Biochemist: The target is the bacterial UPF0223 protein lmo1058: MEYSYPLNPDWTTEEMTIVVQFLEAIERAYEKGIDTLELKEKYRAFKQVVPAKGEEKRIGIDFEKASGYSAYKVMQLVKNATTSKIKMQP

The starting binder is this nanobody: EVQLVESGGGLVQPGRSLTLSCAASGFSISGLWVGWYRQAPGKQRELVAAIVGRYIYYADSVKGRFTISRDNAKNSIYLQMNSLRPEDTALYYCAAADEAIKTEYWGQGTQVTVSS

Modelled complex:
Amino acid sequence: MEYSYPLNPDWTTEEMTIVVQFLEAIERAYEKGIDTLELKEKYRAFKQVVPAKGEEKRIGIDFEKASGYSAYKVMQLVKNATTSKIKMQP
Amino acid sequence: EVQLVESGGGLVQPGRSLTLSCAASGFSISGLWVGWYRQAPGKQRELVAAIVGRYIYYADSVKGRFTISRDNAKNSIYLQMNSLRPEDTALYYCAAADEAIKTEYWGQGTQVTVSS
């Protein structure tokens, strides 16, 4: 059920929700697959909260340590995807 | 009416436990960001714990001692506080946020005082 994930306490509740929705989209890409447009929309919202590449990388590394899922690999696939659905291999 | 109502606060000795409860009415907490904040006199309000999806946040000062949970069937949010310390003394607020409609809900707070 739970990841004890160190969300940024300076984020508003909306910002925390947006970040988590993106992380949940990454999980879905590994677990069940996710619609490509939905994932792009979640990433776009995430980038408005975390515009700095360094912070994005840190969040992705921390998330991979907790979950085993790589946001980086998912987003590399999405940026080049021609399919309507993204499904990753663990 | 739409509201969050906290209960379970009180005066306790250091090292004891309390459970805070937060009952929501007029809206469902299912799927929402839920959390507990606290504010000590003269200090800024700080986020203590939150649940969003299956992700749980704890402030470093409470990690390992406090546990947040929710019961969607009872429309309630809980904070189990163990090994209480004097620095945990504060007014504790329950909060919920619905990003889909850009709405936040706040309780009035329940006082927790930890004193020998």
């Amino acid at each position: 059920m739970e990841y004890s994930y160190p969300l940024n306490p300076d984020w508003t509740t909306e910002e925390m929700t947006i970040v988590v929705q993106f992380l949940e989209a990454i999980e879905r890409a590994y677990e069940k697959g996710i619609d490509t447009l939905e994932l792009k929309e979640k990433y776009r919202a995430f980038k408005q909260v975390v515009p700095a590449k360094g912070e994005e990388k840190r969040i992705g590394i921390d998330f991979e340590k907790a979950s085993g899922y790589s946001a980086y690999k998912v987003m590399q696939l999405v940026k080049n995807a021609t399919t309507s659905k993204i499904k990753m291999q663990p | 009416e739409v509201q969050l109502v906290e209960s379970g606060g009180g005066l306790v000795q250091p090292g004891r436990s309390l459970t805070l409860s937060c009952a929501a009415s007029g809206f469902s907490i299912s799927g929402l960001w839920v959390g507990w904040y606290r504010q000590a006199p003269g200090k800024q309000r700080e986020l203590v714990a939150a649940i969003v999806g299956r992700y749980i946040y704890y402030a470093d000062s409470v990690k390992g001692r406090f546990t947040i949970s929710r019961d969607n069937a009872k429309n309630s949010i809980y904070l189990q506080m163990n090994s209480l310390r004097p620095e945990d003394t504060a007014l504790y607020y329950c909060a919920a946020a619905d990003e889909a409609i850009k709405t936040e809900y706040w309780g009035q707070g329940t006082q927790v005082t930890v004193s020998s």

Structural biologist: Every structure and binding outcome here is a computational prediction, and none comes from an assay.

Biochemist: Assuming the A97V+E104Y variant were built, would it beat the starting design at binding?

Structural biologist: Probably not; it is predicted to fall short. In the binder's CDR3, A97 rests against target T13 and E104 hydrogen-bonds to it. With both replaced, the binder has no reliable placement, so the starting sequence remains the working design.

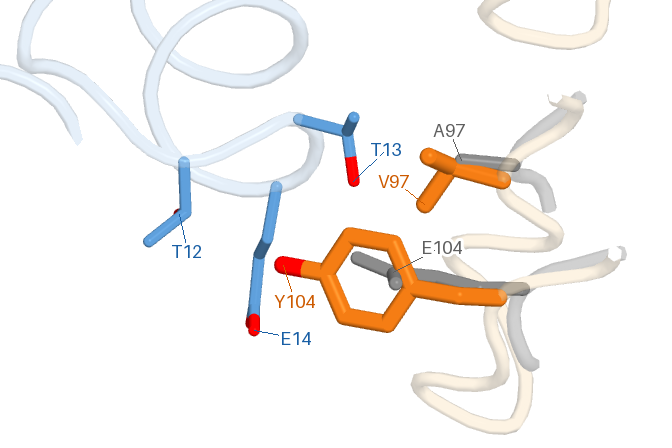
A97V+E104Y overlaid on the earlier pose near target T12, T13 and E14, with old side chains gray, new ones orange and target residues blue. The close-ups each come from a single predicted structure, whose polar contacts are dashed; the text goes by what most predictions agree on, which may be fewer bonds.

Biochemist: Is it true, as my colleague thinks, that V52W+Y57I binds more poorly than the working design?

Structural biologist: The predictions say yes. In CDR2, V52 touches target V20 and Y57 touches target L7. The variant finds no convincing fit. Tryptophan may crowd one hydrophobic contact, or isoleucine may fail to reach the other.

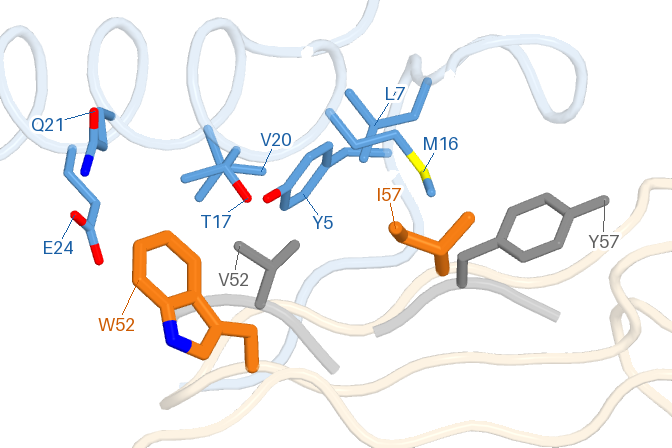
V52W+Y57I with target L7, M16, V20 and their neighbours.

Biochemist: Does G53D+Y58W help or hurt?

Structural biologist: It is predicted to hurt. In CDR2, G53 only grazes target E24, and Y58 has no lasting contact. The variant's placement is uncertain. Aspartate could repel E24, but this step cannot separate the two replacements.

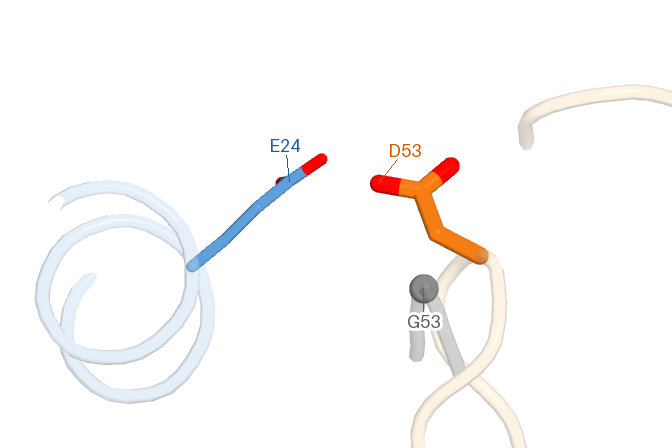
G53D beside target E24.

Biochemist: If S28T were built, would it outdo the working design?

Structural biologist: Probably not; they are predicted to be about even, so serine stays. Neither side chain at this CDR1 position makes steady contact with the target.

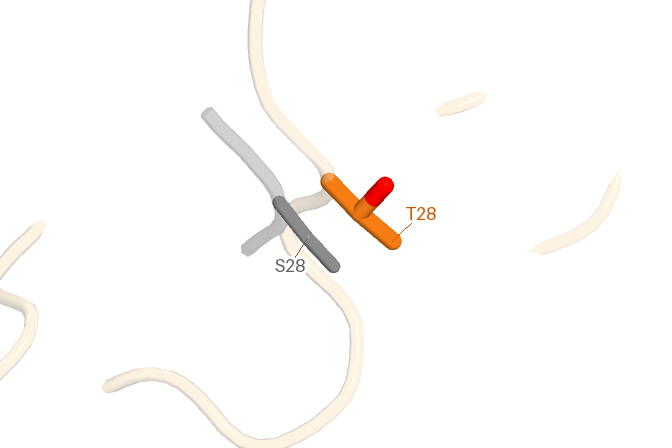
S28T, with no target residue near enough to draw.

Biochemist: Would Y55L weaken binding, as my colleague thinks?

Structural biologist: Yes, in the model. Y55 in CDR2 nestles among target Y3, Y5, V20, L23 and F63 and hydrogen-bonds to target E27. Leucine gives no dependable pose, perhaps because it offers neither a ring for packing nor a polar group for hydrogen bonding.

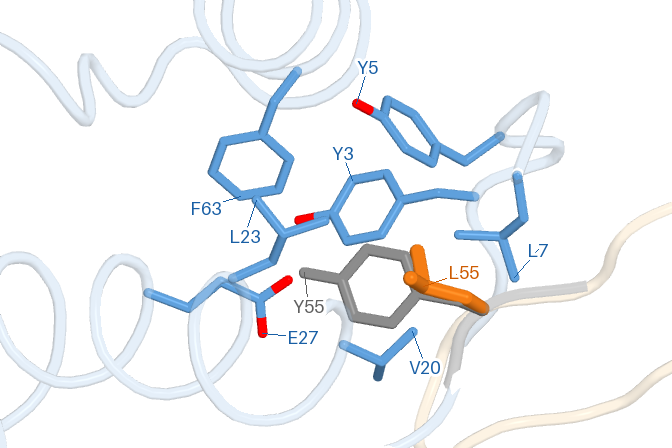
Y55L overlaid on the earlier pose, near target Y3, Y5, V20, L23, E27 and F63.

Biochemist: Is L32D+A97Y a help or a hindrance?

Structural biologist: A predicted help, and it becomes the working design. Where A97 reaches only target T13, Y97 lies along T13, E14 and T17 of that helix. Binder V52 also gains contact with target M16. Position 32 in CDR1 has no steady contact before or after, so the broader tyrosine is the likelier cause, though the replacements come together.

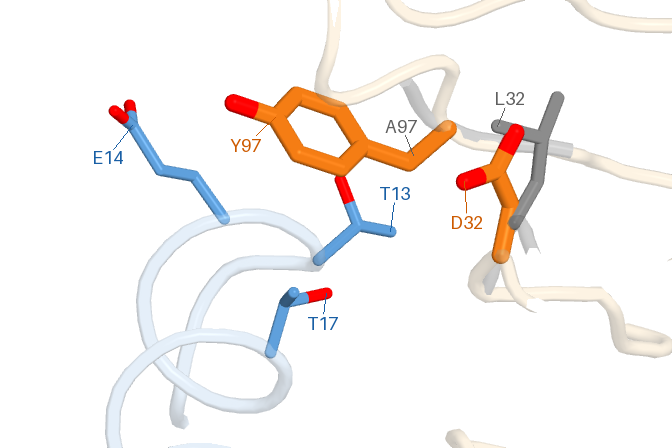
L32D+A97Y with target T13, E14 and T17.

Biochemist: Suppose V52I+R54M were made. Would it bind better?

Structural biologist: Probably not; computed binding is similar, and the pair is not kept. In CDR2, I52 touches target M16 and V20 just as valine does. M54 gives up arginine's salt bridge to target E27 but lies against target Y3, E24 and E27, while binder Y55 loses its hydrogen bond to E27. New packing may offset the lost polar contacts.

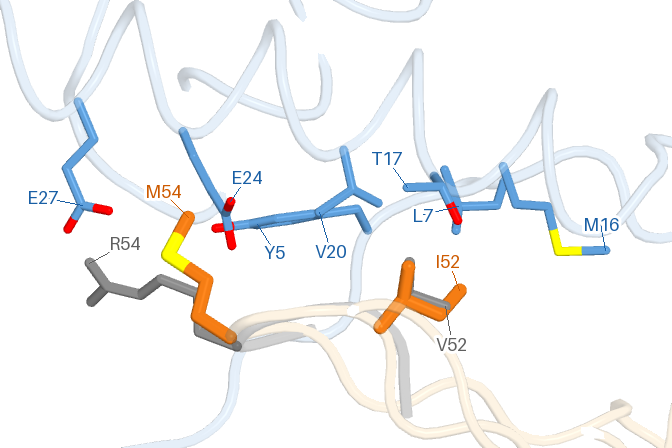
V52I+R54M with target M16, V20, E24 and E27.

Biochemist: My colleague thinks Y55W binds less well than the working design. What is your opinion?

Structural biologist: The prediction agrees. Tryptophan still meets target Y5, V20 and F63 and adds Y3, but loses L23, E24 and the hydrogen bond to E27. Binder V52 also loses target M16, suggesting that the larger ring unsettles CDR2.

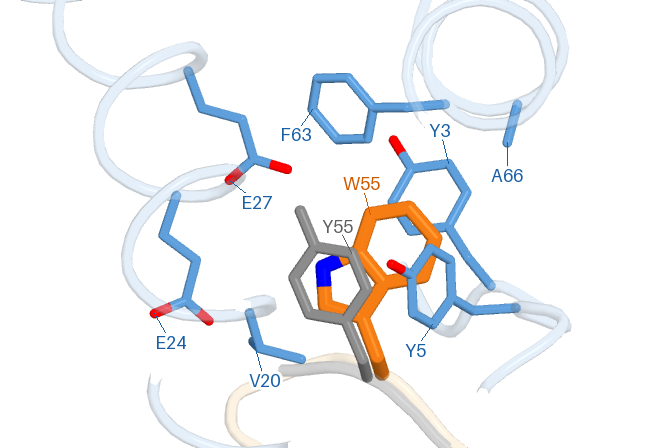
Y55W among target Y3, Y5, V20, E24, E27 and F63.

Biochemist: Does W33K+Y57F help or hurt?

Structural biologist: It hurts predicted binding badly. W33 in CDR1 covers target T13 and M16, while binder Y57 leans on target L7 and P9. The variant cannot be placed with confidence. Trading a broad ring for a charged chain beside methionine seems the harsher change, but neither is tested alone.

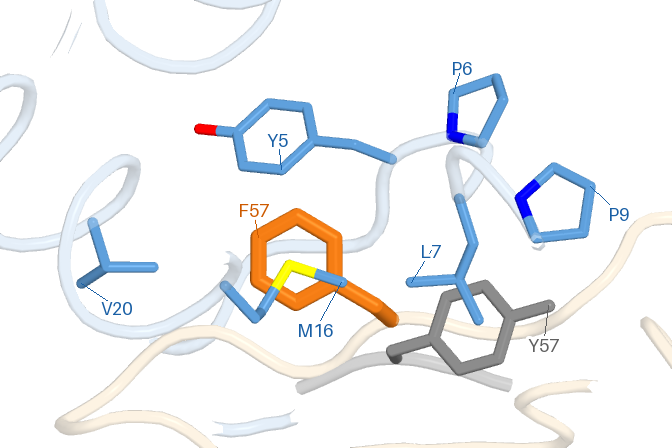
Y57F near target Y5, L7, P9 and M16.

Biochemist: Assuming Y97M were built, would it beat the working design?

Structural biologist: Probably not; it is expected to fall far short. Without the tyrosine against target T13, E14 and T17, no reliable pose emerges. This isolates position 97, and suggests that a flexible chain cannot stand in for a flat ring on this helix surface.

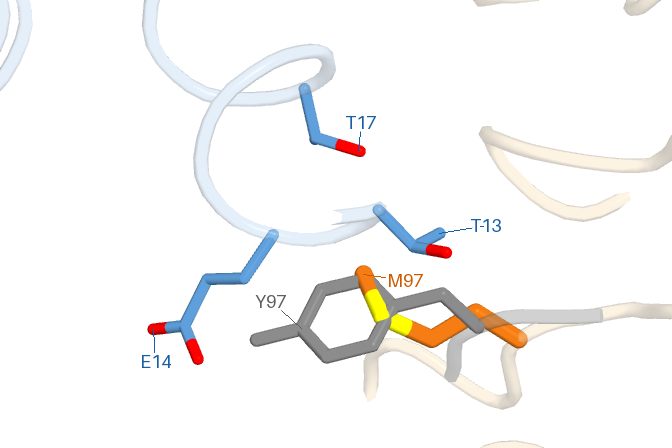
Y97M beside target T13, E14 and T17.

Biochemist: Is my colleague right to expect poorer binding from E99R?

Structural biologist: No, predicted binding is comparable, so E99 stays. This CDR3 glutamate only brushes target T17 and Q21. Arginine contacts both, adds target I18 and hydrogen-bonds to Q21, but binder K102 loses its salt bridge to target E14. The gain and loss may cancel.

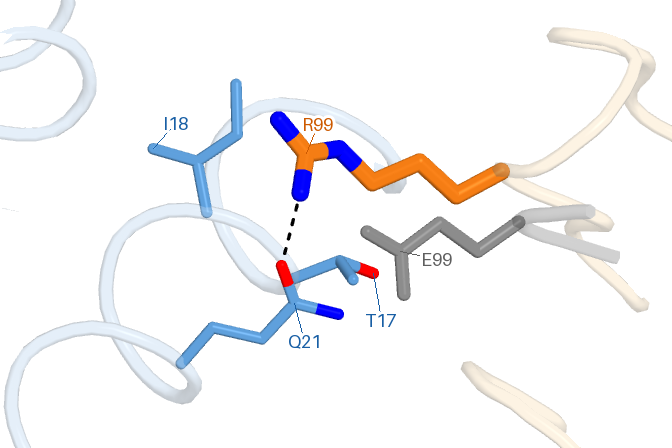
E99R with target T17, I18 and Q21.

Biochemist: And E104Y alone, does it help or hurt?

Structural biologist: It hurts greatly in the predictions. Binder E104 touches and hydrogen-bonds to target T13, whereas tyrosine leaves the binder without a trustworthy placement. The ring may be too bulky to preserve that bond. It also means A97V cannot be singled out for blame in the first step.

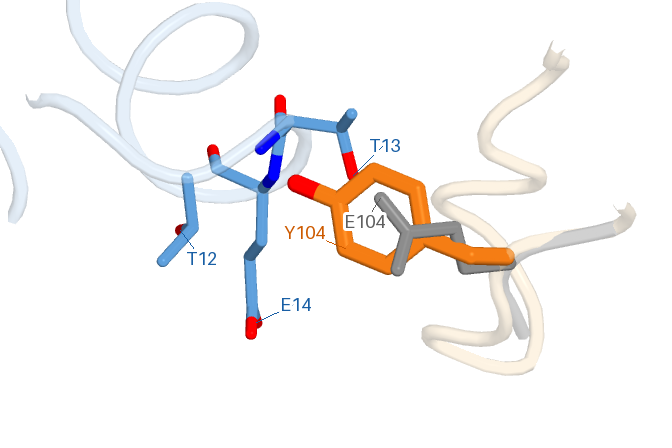
E104Y overlaid on the earlier pose near target T12, T13 and E14.

Biochemist: Would G53R+Y55F, if built, bind better than the working design?

Structural biologist: Most likely yes, by the predictions, and both replacements carry forward. Where glycine hardly reaches target E24, R53 stretches across target V20, Q21 and E24 and forms a salt bridge with E24, as binder R54 now does too. F55 loses the hydrogen bond to target E27 but keeps its ring among target Y3, Y5, V20, L23 and F63. This step alone cannot divide the credit.

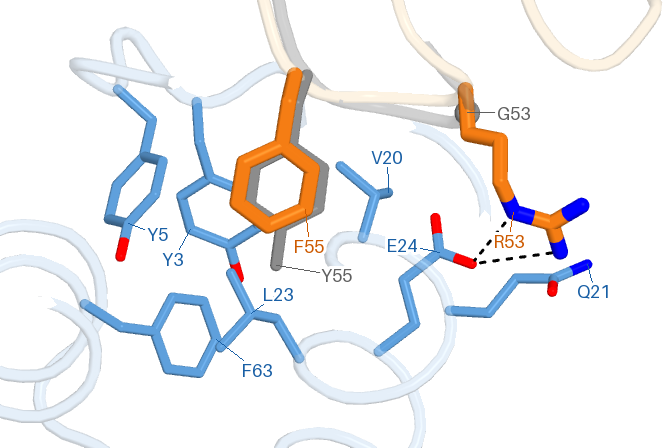
G53R+Y55F with target Y3, Y5, V20, Q21, L23, E24 and F63.

Biochemist: Is it true, as my colleague suspects, that R53A binds more weakly?

Structural biologist: Yes, as modelled. Alanine only skims target V20 and E24, giving up arginine's packing and salt bridge. Binder R54 also loses its salt bridge to E24, and binder V52 loses target L7 and M16.

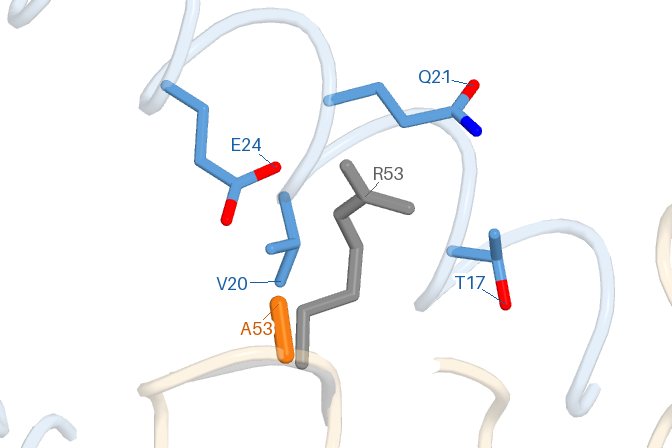
R53A near target T17, V20, Q21 and E24.

Biochemist: Does R53I help or hurt?

Structural biologist: Neither, by the predictions, so arginine stays. Isoleucine cannot form the salt bridge to target E24, yet still sits against target V20 and Q21. Taken with alanine, this suggests that filling the space matters more than charge here.

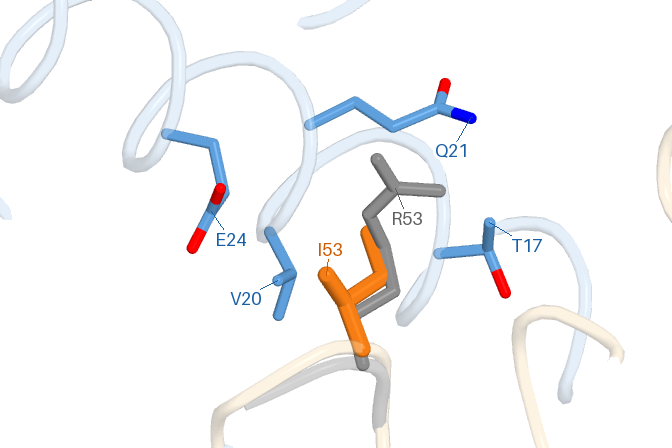
R53I near target T17, V20, Q21 and E24.

Biochemist: If S28T were built on the present working design, would it come out ahead?

Structural biologist: Most likely yes; predicted binding improves, and T28 is kept. Neither serine nor threonine steadily touches the target, so the contacts do not explain why a replacement that is neutral earlier helps here.

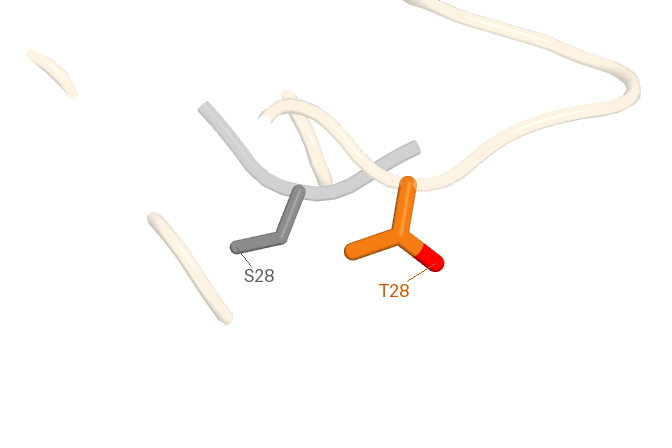
S28T, with no target residue close enough to show.

Biochemist: My colleague thinks F55Q binds more poorly than the working design. Is that so?

Structural biologist: No, it is predicted to bind more strongly, and it is kept. Of the ring's contacts with target Y3, Y5, V20, L23 and F63, glutamine retains only Y5, but it hydrogen-bonds to that residue's backbone. Binder Y97 gains a hydrogen bond to target E14, while losses include binder R54's salt bridge to target E27 and binder Y57's contact with target L7. A well-placed backbone bond, which leucine's side chain cannot make, may outweigh the lost packing.

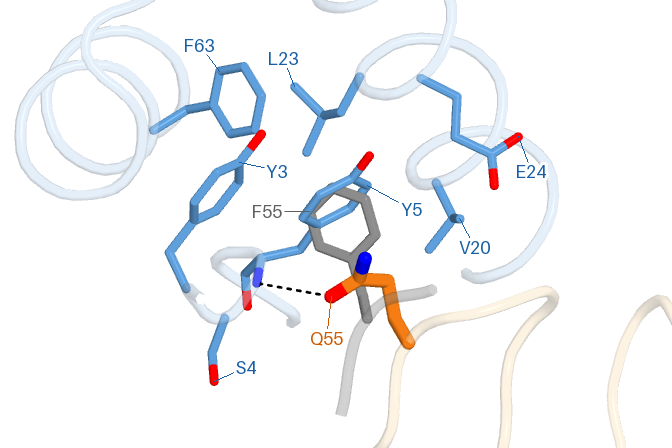
F55Q with target Y3, S4, Y5, V20, L23 and F63.

Biochemist: Which design is best overall?

Structural biologist: The one carrying S28T+L32D+G53R+Y55Q+A97Y. It is predicted to bind far better than the start, with a confidently modelled interface. Its sequence is: EVQLVESGGGLVQPGRSLTLSCAASGFTISGDWVGWYRQAPGKQRELVAAIVRRQIYYADSVKGRFTISRDNAKNSIYLQMNSLRPEDTALYYCAAYDEAIKTEYWGQGTQVTVSS

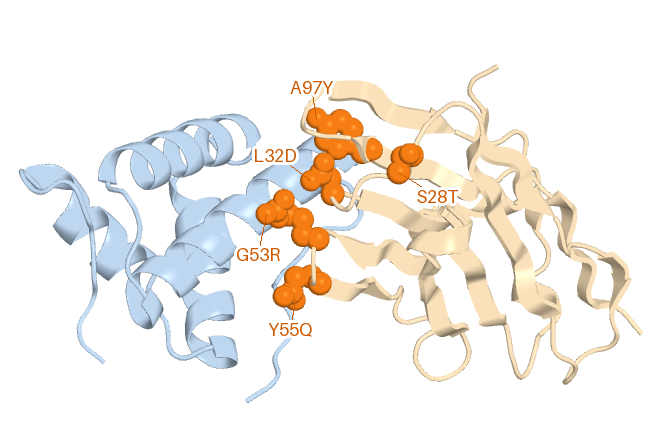
The whole final complex, with the target pale blue, the binder pale orange and side chains that differ from the start as orange spheres.

Biochemist: What does this target want from a binder?

Structural biologist: The predictions favor covering the target helix from T13 to E24. In CDR3, that means tyrosine at 97 against target T13, E14 and T17, and glutamate at 104 bonded to T13, with binder K102 paired to E14. Position 53 needs enough side chain to reach target V20 and Q21, and arginine or isoleucine serves. At 55, glutamine bonded to the backbone of target Y5 is favored over phenylalanine. Binder W33, V52, Y57 and framework L47 supply packing around target P9, M16 and V20, though none is tested alone.

The predictions argue against methionine at 97, tyrosine at 104, alanine at 53, and leucine or tryptophan at 55. W33K+Y57F, V52W+Y57I and G53D+Y58W are also disfavored, but only as pairs.